# A nanobody against an Acinetobacter DNA breaking-rejoining protein

This site on the DNA breaking-rejoining protein of Acinetobacter baumannii posed a problem of mixed chemistry. Leucine, phenylalanine and valine side chains lay among lysines, a glutamate and exposed backbone, so a binder had to cover nonpolar surface while accommodating the polar groups around it.

Target sequence: MVYVALQVLLCRSSQTTLTGKFQGYDDVRYRVFAKSGQILKFNINSYGNLAYINIFAPGQKPGKDKPLFVGSTVGFSGEVTLPVDGDYIVQVYQMKKSAQRNRAVSFNLDLQILDNKK

Starting nanobody: EVQLVESGGGLVQPGGSLRLSCAASDYIDNFVMVGWYRQAPGKGREFVAAISSLGATGYADSVKGRFTISRDNSKNTVYLQMNSLRAEDTAVYYCAAFDDDYDDNKYWGQGTQVTVSS

Predicted starting complex, target first:
Amino acid sequence: MVYVALQVLLCRSSQTTLTGKFQGYDDVRYRVFAKSGQILKFNINSYGNLAYINIFAPGQKPGKDKPLFVGSTVGFSGEVTLPVDGDYIVQVYQMKKSAQRNRAVSFNLDLQILDNKK
Amino acid sequence: EVQLVESGGGLVQPGGSLRLSCAASDYIDNFVMVGWYRQAPGKGREFVAAISSLGATGYADSVKGRFTISRDNSKNTVYLQMNSLRAEDTAVYYCAAFDDDYDDNKYWGQGTQVTVSS
Repeated sequence: MVYVALQVLLCRSSQTTLTGKFQGYDDVRYRVFAKSGQILKFNINSYGNLAYINIFAPGQKPGKDKPLFVGSTVGFSGEVTLPVDGDYIVQVYQMKKSAQRNRAVSFNLDLQILDNKK
Repeated sequence: EVQLVESGGGLVQPGGSLRLSCAASDYIDNFVMVGWYRQAPGKGREFVAAISSLGATGYADSVKGRFTISRDNSKNTVYLQMNSLRAEDTAVYYCAAFDDDYDDNKYWGQGTQVTVSS
């Protein structure tokens, strides 16, 4: 599991580009600190469009708890308003259909923390 | 079995407002996400907005600042407030509920027509 600390200024955004790979039912997990009301913007790219993200709230774990947000709901890019302070987990995975075929996935993930403008 | 019933669609002039409702036959807290999608004639179904059981929200870029998704657990209902409507918002709007964060399966409503014309 890889953890990424995003530095966030109240009046500025933090952005990072992450790369990784996994296979089958494996996943890659990033830890992202955010404050209540901030927006997590994501964009994920993978060869064959296999990679998706889920977002878990502070204290929740993939495989044990419901995610805060299922990225496949919006597709490969989107924005999520975050409800509480703390360390979120961004899980990169592939859908069951491709995972059961033991597909290898290489991905690029852009993450950005923005202050809520409204 | 889960049933979703949309209502609140209709004919409206450009710049007008509508509020769509999605009433669920099961507790909306049982779903990870509830969202709205739309399909215009001759086009694919596209994401509009979603809200998680934990209160996180997401919007398509084309509707940000104009549409607001909300939920009322006491009425077991998710709402889509649509303001500043445009001709390109004309579509059948579908409510969808997600109970699995790793599979594509969704429960869909029958849809409600929104028509924006002068």

All structures and binding outcomes here were computed, and none was measured. Numbering runs sequentially along each chain, without an antibody scheme. Each design was built on and compared with the reference, meaning the best design up to that point.

## CDR2 and the strands beside it

The first design put arginine in place of Gly58, a CDR2 residue that only grazed the target's Phe69 and Glu79. The predicted result was far worse than the reference, with no reliable placement on the target. Arginine might have paired with Glu79, but its long side chain probably lacked room.

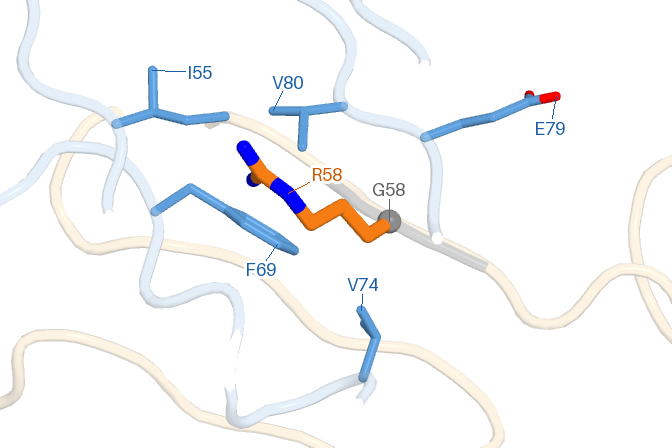
Arginine (orange) in place of Gly58 (gray), overlaid on the earlier pose near the target's Phe69 and Glu79 (blue). Each close-up shows one of several predicted models, with close polar atoms joined by dashes; the text goes by what most predictions agree on, which may be fewer bonds.

The next design combined threonine in place of Val32, valine in place of Leu54, phenylalanine in place of Gly58 and glutamate in place of Tyr102. On the target, Val32 had touched Lys66, Pro67 and Val70, Leu54 had met Leu68, and Gly58 had skirted Phe69 and Glu79, while Tyr102 had engaged Gln91, Tyr93 and Lys96. This variant was expected to lose much affinity. It had no dependable pose, and no edit could be singled out.

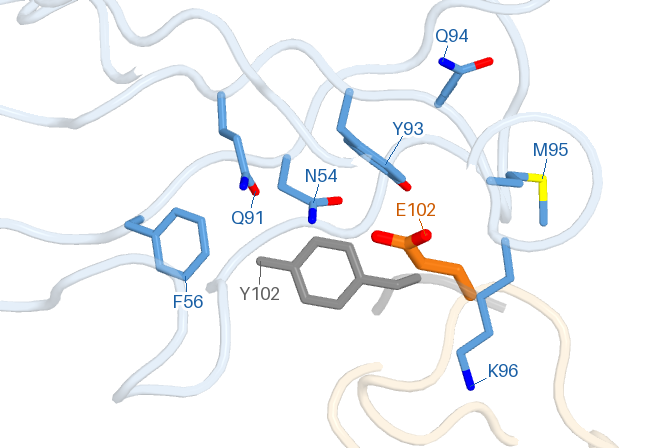
Glutamate in place of Tyr102, with the target's Gln91, Tyr93 and Lys96.

Ser52 of CDR2 hydrogen-bonded to the backbone of the target's Leu68. Carrying aspartate there, the binder was predicted to bind far worse. Its position became uncertain, perhaps because a charged carboxylate was costly to bury against this nonpolar strand.

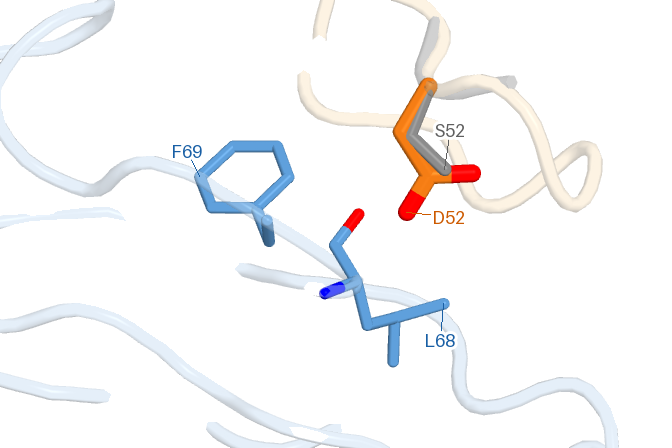
Aspartate in place of Ser52, overlaid on the earlier pose beside the target's Leu68 and Phe69.

Threonine in place of Leu54 changed a side chain that rested on the target's Leu68. The model showed a large regression, without a convincing complex. The shorter, more polar threonine presumably covered Leu68 poorly.

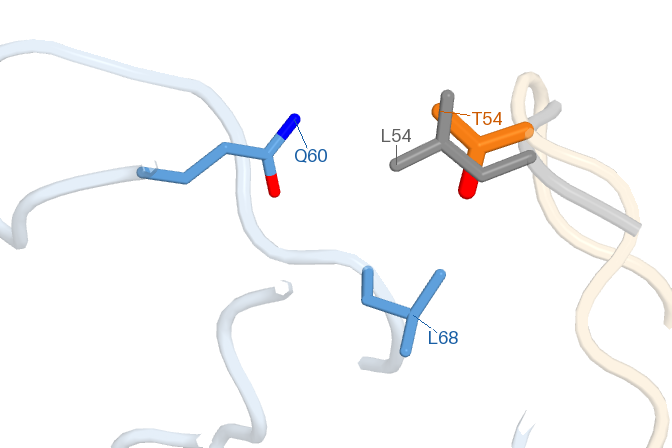
Threonine in place of Leu54, near the target's Gln60 and Leu68.

Histidine in place of Tyr59 altered a residue that just brushed the target's Glu79. Computed binding was about equivalent, and the reference stayed. Histidine made the same glancing contact, suggesting that this side chain contributed little.

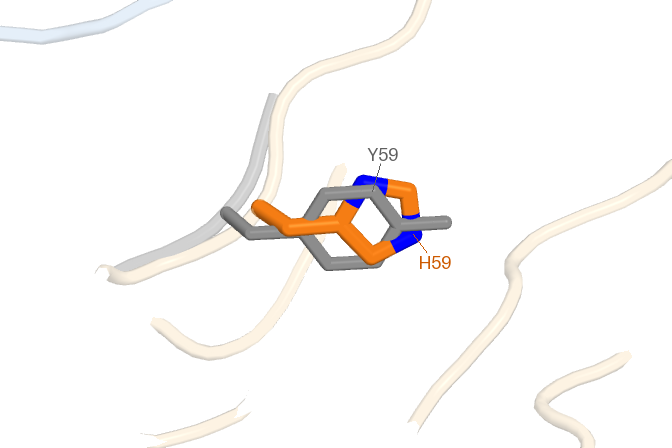
Histidine in place of Tyr59, with no target residue near enough to draw.

Ala56 also lay against the target's Leu68. With leucine in its place, the variant was expected to lose a great deal of affinity. No trustworthy pose emerged; leucine suited the nonpolar chemistry but was probably too large for the space.

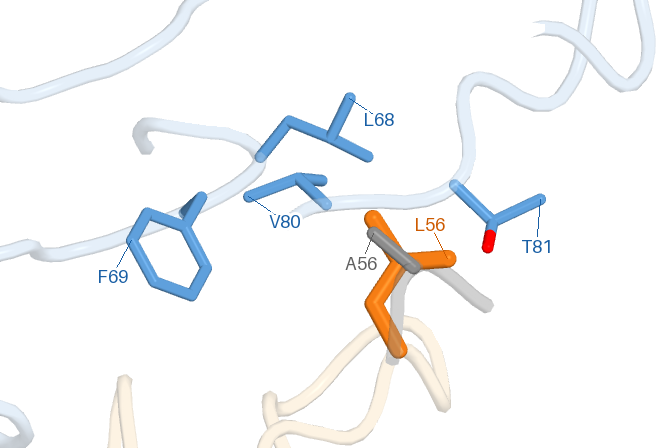
Leucine in place of Ala56, with the target's Leu68, Phe69, Val80 and Thr81.

## The loops around the target's Leu68 to Val70

One design brought together aspartate in place of Leu54, asparagine in place of Thr57, serine in place of Tyr102 and methionine in place of Asp103. Leu54 had covered the target's Leu68, Thr57 had paired backbones with Thr81, Tyr102 had met Gln91, Tyr93 and Lys96, and Asp103 had grazed Met95 and Lys96. Carrying these, the binder was predicted to bind far worse and could not be placed reliably. Losing the leucine and the aromatic ring may have mattered, but the effects were inseparable.

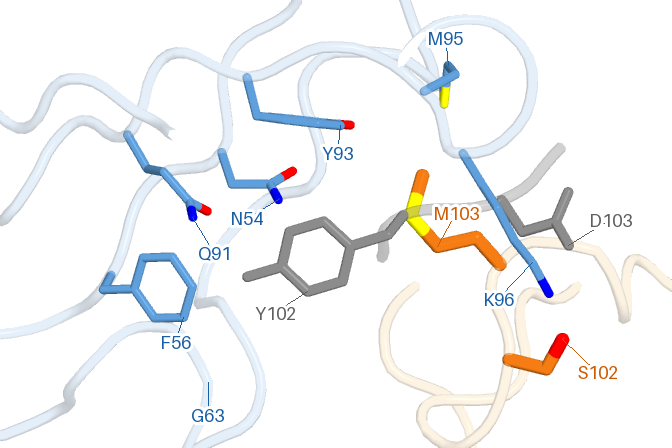
Serine in place of Tyr102 and methionine in place of Asp103, overlaid on the earlier pose near the target's Gln91, Tyr93, Met95 and Lys96.

Leucine in place of Met33 changed a CDR1 residue lying on the target's Phe69 and Val70. This was a steep regression in the model, leaving the pose unresolved. Both residues are nonpolar, so shape was the likelier issue: unbranched methionine can bend where leucine cannot.

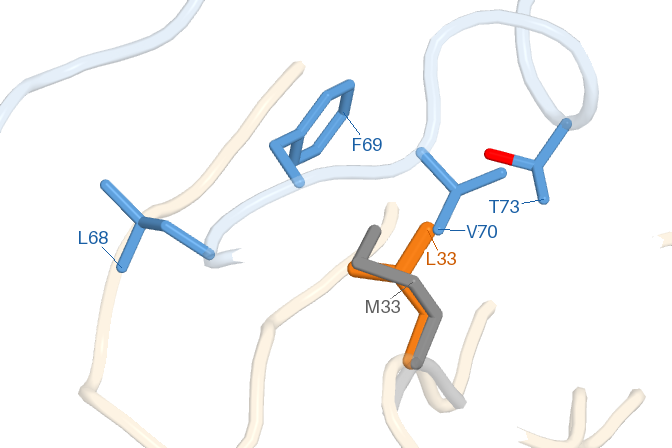
Leucine in place of Met33, beside the target's Phe69, Val70 and Thr73.

Glutamate in place of Ser52 again replaced the residue bonded to the backbone of the target's Leu68. Predicted binding was far worse, with no settled arrangement of the chains. As with aspartate, added bulk and charge seemed unwelcome here.

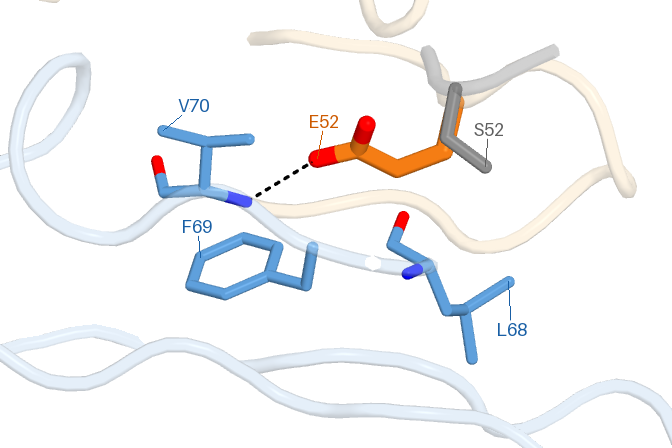
Glutamate in place of Ser52, with the target's Leu68, Phe69 and Val70.

Threonine in place of Gly58 added a side chain where the binder had hardly reached the target's Phe69 and Glu79. The variant was expected to gain affinity and became the reference. Thr58 lay against Phe69 and hydrogen-bonded to the backbone of Glu79, although the binder's Lys64 lost its close packing with that glutamate. A methyl and a hydroxyl on a short side chain apparently suited a gap that arginine had not.

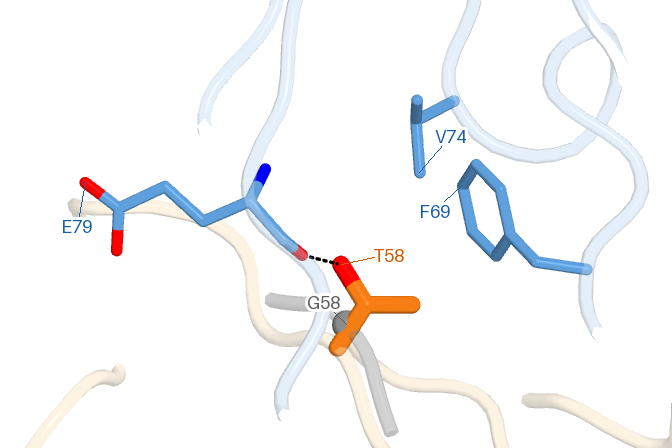
Threonine in place of Gly58, with the target's Phe69, Val74 and Glu79.

Glycine in place of Ser52 removed the side chain at the hydrogen bond to the target's Leu68. The binder was predicted to bind much like the reference, which was retained. Gly52 made only slight contact with Leu68. The bond thus seemed dispensable, and the acidic residues had more likely suffered from their size or charge.

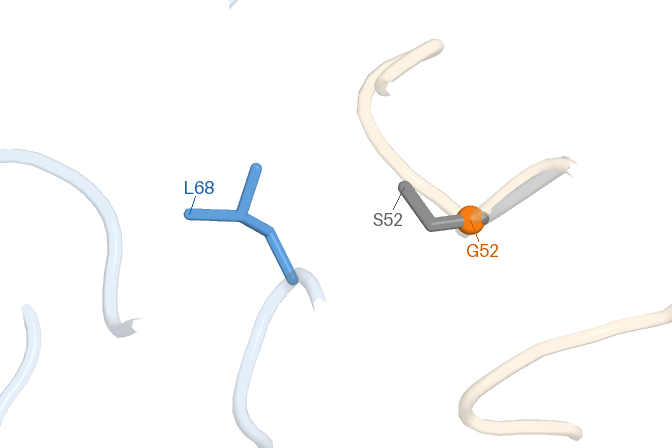
Glycine in place of Ser52, beside the target's Leu68.

Next came glutamate in place of Leu54, the neighbour of the target's Leu68. The model registered a regression. Glu54 still rested on Leu68, probably through its methylenes, but brought a charge to a nonpolar contact. That reach might explain a milder loss than with threonine, though the references differed.

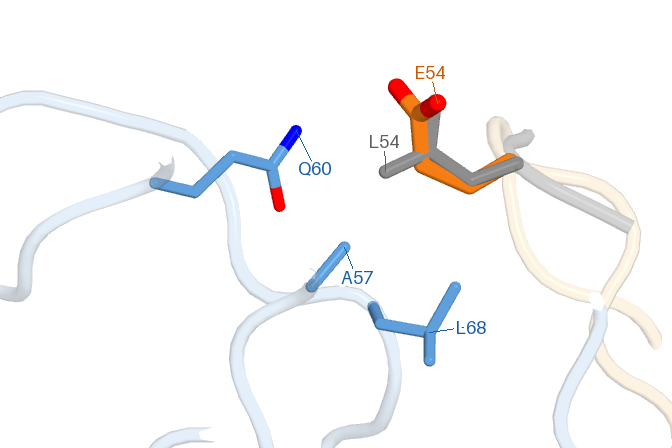
Glutamate in place of Leu54, with the target's Ala57, Gln60 and Leu68.

## CDR3 and the surface from Pro67 to Lys96

Isoleucine in place of Asp104 changed a residue at the fringe of the target's Ser72 and Met95. Computed binding was worse. Ile104 reached the target's Val70, but framework Phe47 lost contact with Thr73, and Tyr102 lost its backbone bond to Lys96. The new nonpolar contact seemed to come at the price of shifting established ones.

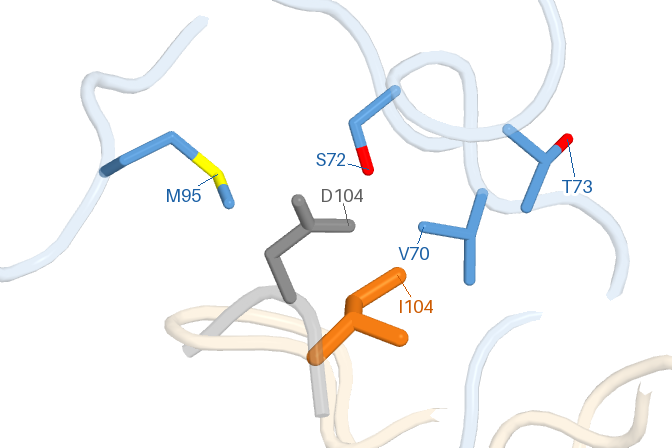
Isoleucine in place of Asp104, with the target's Val70, Ser72, Thr73 and Met95.

Asp101 sat against the target's Pro67 and bonded through its backbone to Tyr93. With proline in its place, the variant was expected to gain affinity, and it became the reference. Pro101 kept both contacts and added Val70. The binder's Asp100 formed a salt bridge with the target's Lys96, Tyr102 settled against that lysine, and Lys64 regained its packing on Glu79. Proline probably matched the nonpolar patch better and may have stiffened the loop.

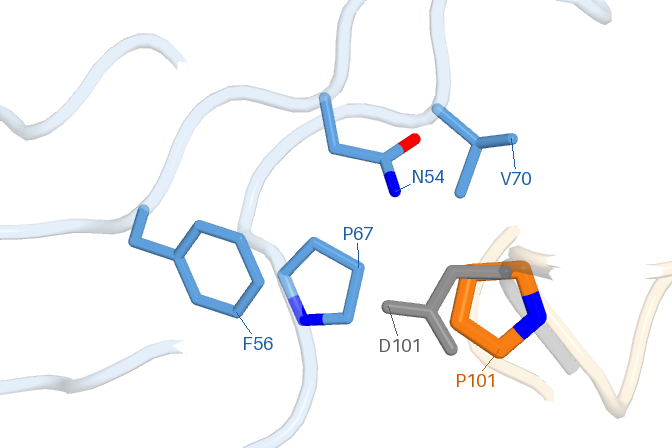
Proline in place of Asp101, with the target's Asn54, Phe56, Pro67 and Val70.

## Across the binding face

Another design had threonine in place of Ala50, leucine in place of Ser52, glutamine in place of Thr58 and phenylalanine in place of Asp103. Ser52 had bonded to the target's Leu68 and Thr58 had engaged Phe69 and Glu79, whereas Ala50 had only skimmed Thr73, and Asp103 Met95 and Lys96. Carrying these edits, the binder was predicted to bind far worse, without a credible pose. Every edit added bulk, so crowding was plausible, though its source was unclear.

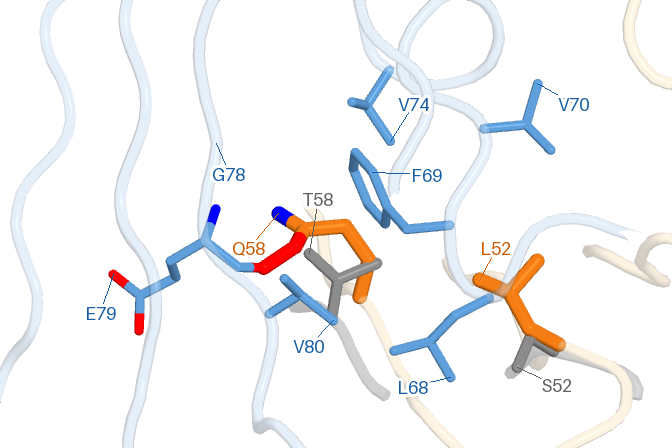
Glutamine in place of Thr58 and leucine in place of Ser52, near the target's Leu68, Phe69 and Glu79.

Serine in place of Asp29 and arginine in place of Asn30 were combined with alanine in place of Phe98 and aspartate in place of Asn105. Asp29 had bonded through its backbone to the target's Lys66, which Asn30 brushed; Phe98 had lain on Val70 and Thr73, and Asn105 had no lasting contact. The model showed an improvement, and this became the reference. Ser29 and Arg30 behaved like their predecessors, Ala98 and Asp105 made no persistent contact, and Val32 lost the target's Pro67. The contacts did not explain the gain, and no single edit could be credited.

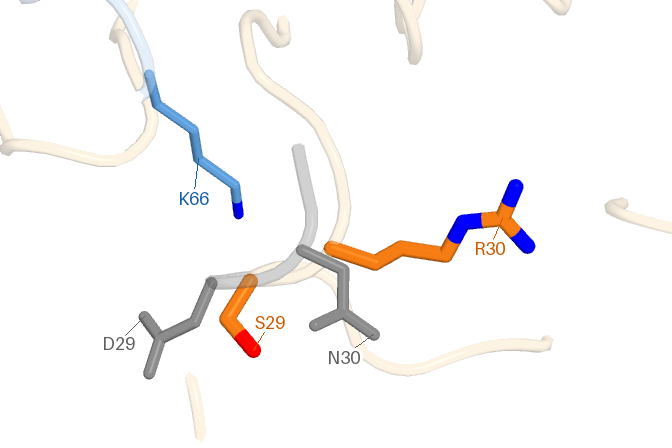
Serine in place of Asp29 and arginine in place of Asn30, beside the target's Lys66.

A further design placed serine at Ala50, tyrosine at Pro101, leucine at Tyr102 and glutamate at Asp103. Pro101 had met the target's Pro67, Val70 and Tyr93, and Tyr102 had met Gln91, Tyr93 and Lys96; Ala50 had grazed Thr73, and Asp103 Met95 and Lys96. Predicted binding was far worse. Ser50 stayed marginal, Tyr101 gained Asn54 and Gln91 but left Val70, and Leu102 lost Gln91. Glu103 took over the Lys96 salt bridge from Asp100, and Arg30 gained a backbone bond to Lys66, while Phe47 and Lys64 lost their packing on Thr73 and Glu79. Rearranging CDR3 may have unseated the framework.

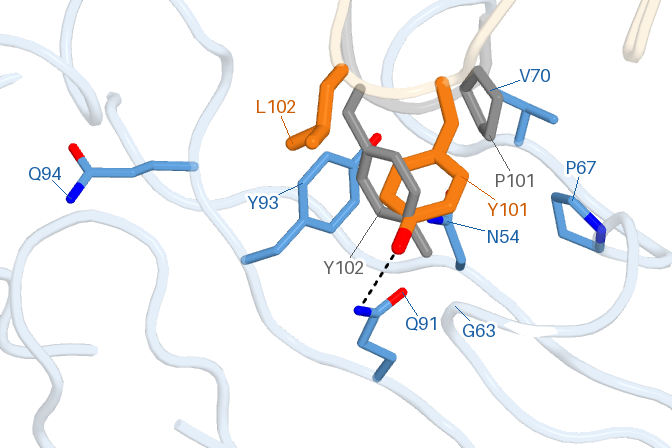
Tyrosine in place of Pro101 and leucine in place of Tyr102, with the target's Asn54, Pro67, Gln91 and Tyr93.

Phenylalanine in place of Val32 came with glutamine in place of Pro101 and isoleucine in place of both Tyr102 and Asp104. On the target, Val32 had touched Lys66 and Val70, and Asp104 had touched Met95, while Pro101 and Tyr102 had spanned Pro67, Val70, Gln91, Tyr93 and Lys96. The variant was expected to lose much affinity, and its pose was indeterminate. Ile104 had been unfavorable alone, but any of the edits could have contributed.

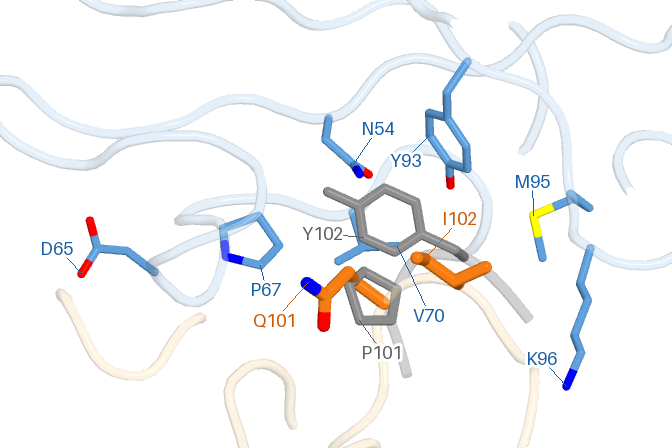
Isoleucine in place of Tyr102 and glutamine in place of Pro101, near the target's Pro67, Val70, Tyr93 and Lys96.

Proline in place of Arg30 and glycine in place of Ser52 were joined by asparagine in place of Asp100 and arginine in place of Pro101. Arg30 had brushed the target's Lys66, Ser52 had bonded to Leu68, Asp100 had paired with Lys96, and Pro101 had met Pro67, Val70 and Tyr93. Carrying these, the binder was predicted to bind far worse, with no secure placement. Gly52 had been tolerated earlier, so a more positive CDR3 near the target's lysines was one possible cause.

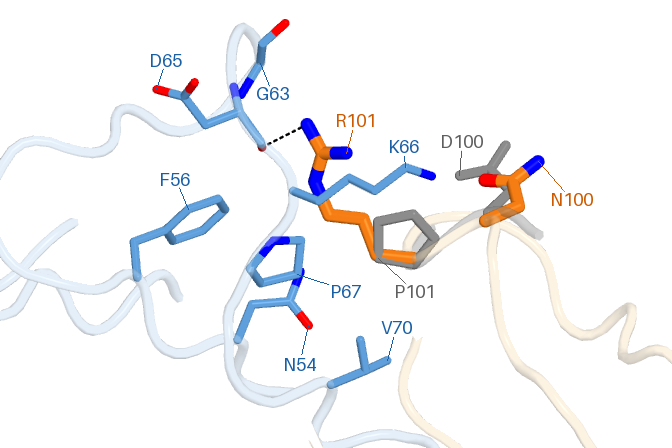
Arginine in place of Pro101 and asparagine in place of Asp100, with the target's Lys66, Pro67 and Val70.

## What this surface favored

The best design carried Ser29, Arg30, Thr58, Ala98, Pro101 and Asp105. It was predicted to bind far better than the starting nanobody, through a confidently modelled interface.

Final nanobody: EVQLVESGGGLVQPGGSLRLSCAASDYISRFVMVGWYRQAPGKGREFVAAISSLGATTYADSVKGRFTISRDNSKNTVYLQMNSLRAEDTAVYYCAAADDPYDDDKYWGQGTQVTVSS

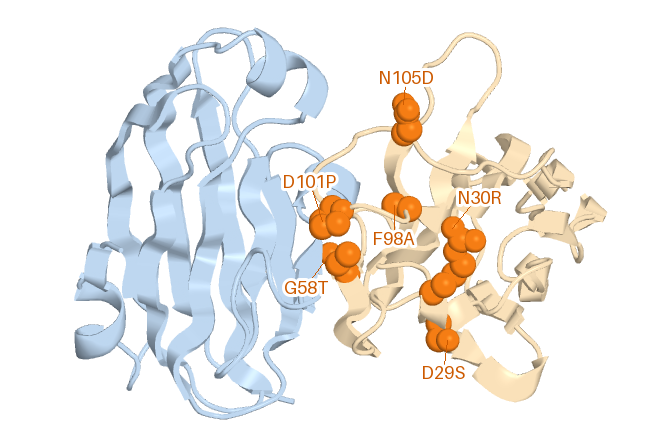
The final complex, with the target pale blue, the binder pale orange and the changed side chains as orange spheres.

The predictions favored a close nonpolar fit over the target's Pro67 to Val70: flexible methionine at binder position 33, leucine at 54, small residues at 52 and 56, and proline at 101. At 58 they favored threonine, which served both the Phe69 ring and the Glu79 backbone.

Around that core, the binder's Tyr37 and Phe47 held the target's Thr73 and Val74 region, Val32 met Lys66 and Val70, and Lys64 and Asp100 paired with Glu79 and Lys96. Tyr102 lay against Gln91, Tyr93 and Lys96. These residues look worth keeping, although none was edited alone.

The predictions argued against acids at 52, polar residues at 54, branching at 33, bulk at 56 or 58, and isoleucine at 104. They also disfavored new CDR3 contacts that came at the expense of the framework's hold on the target.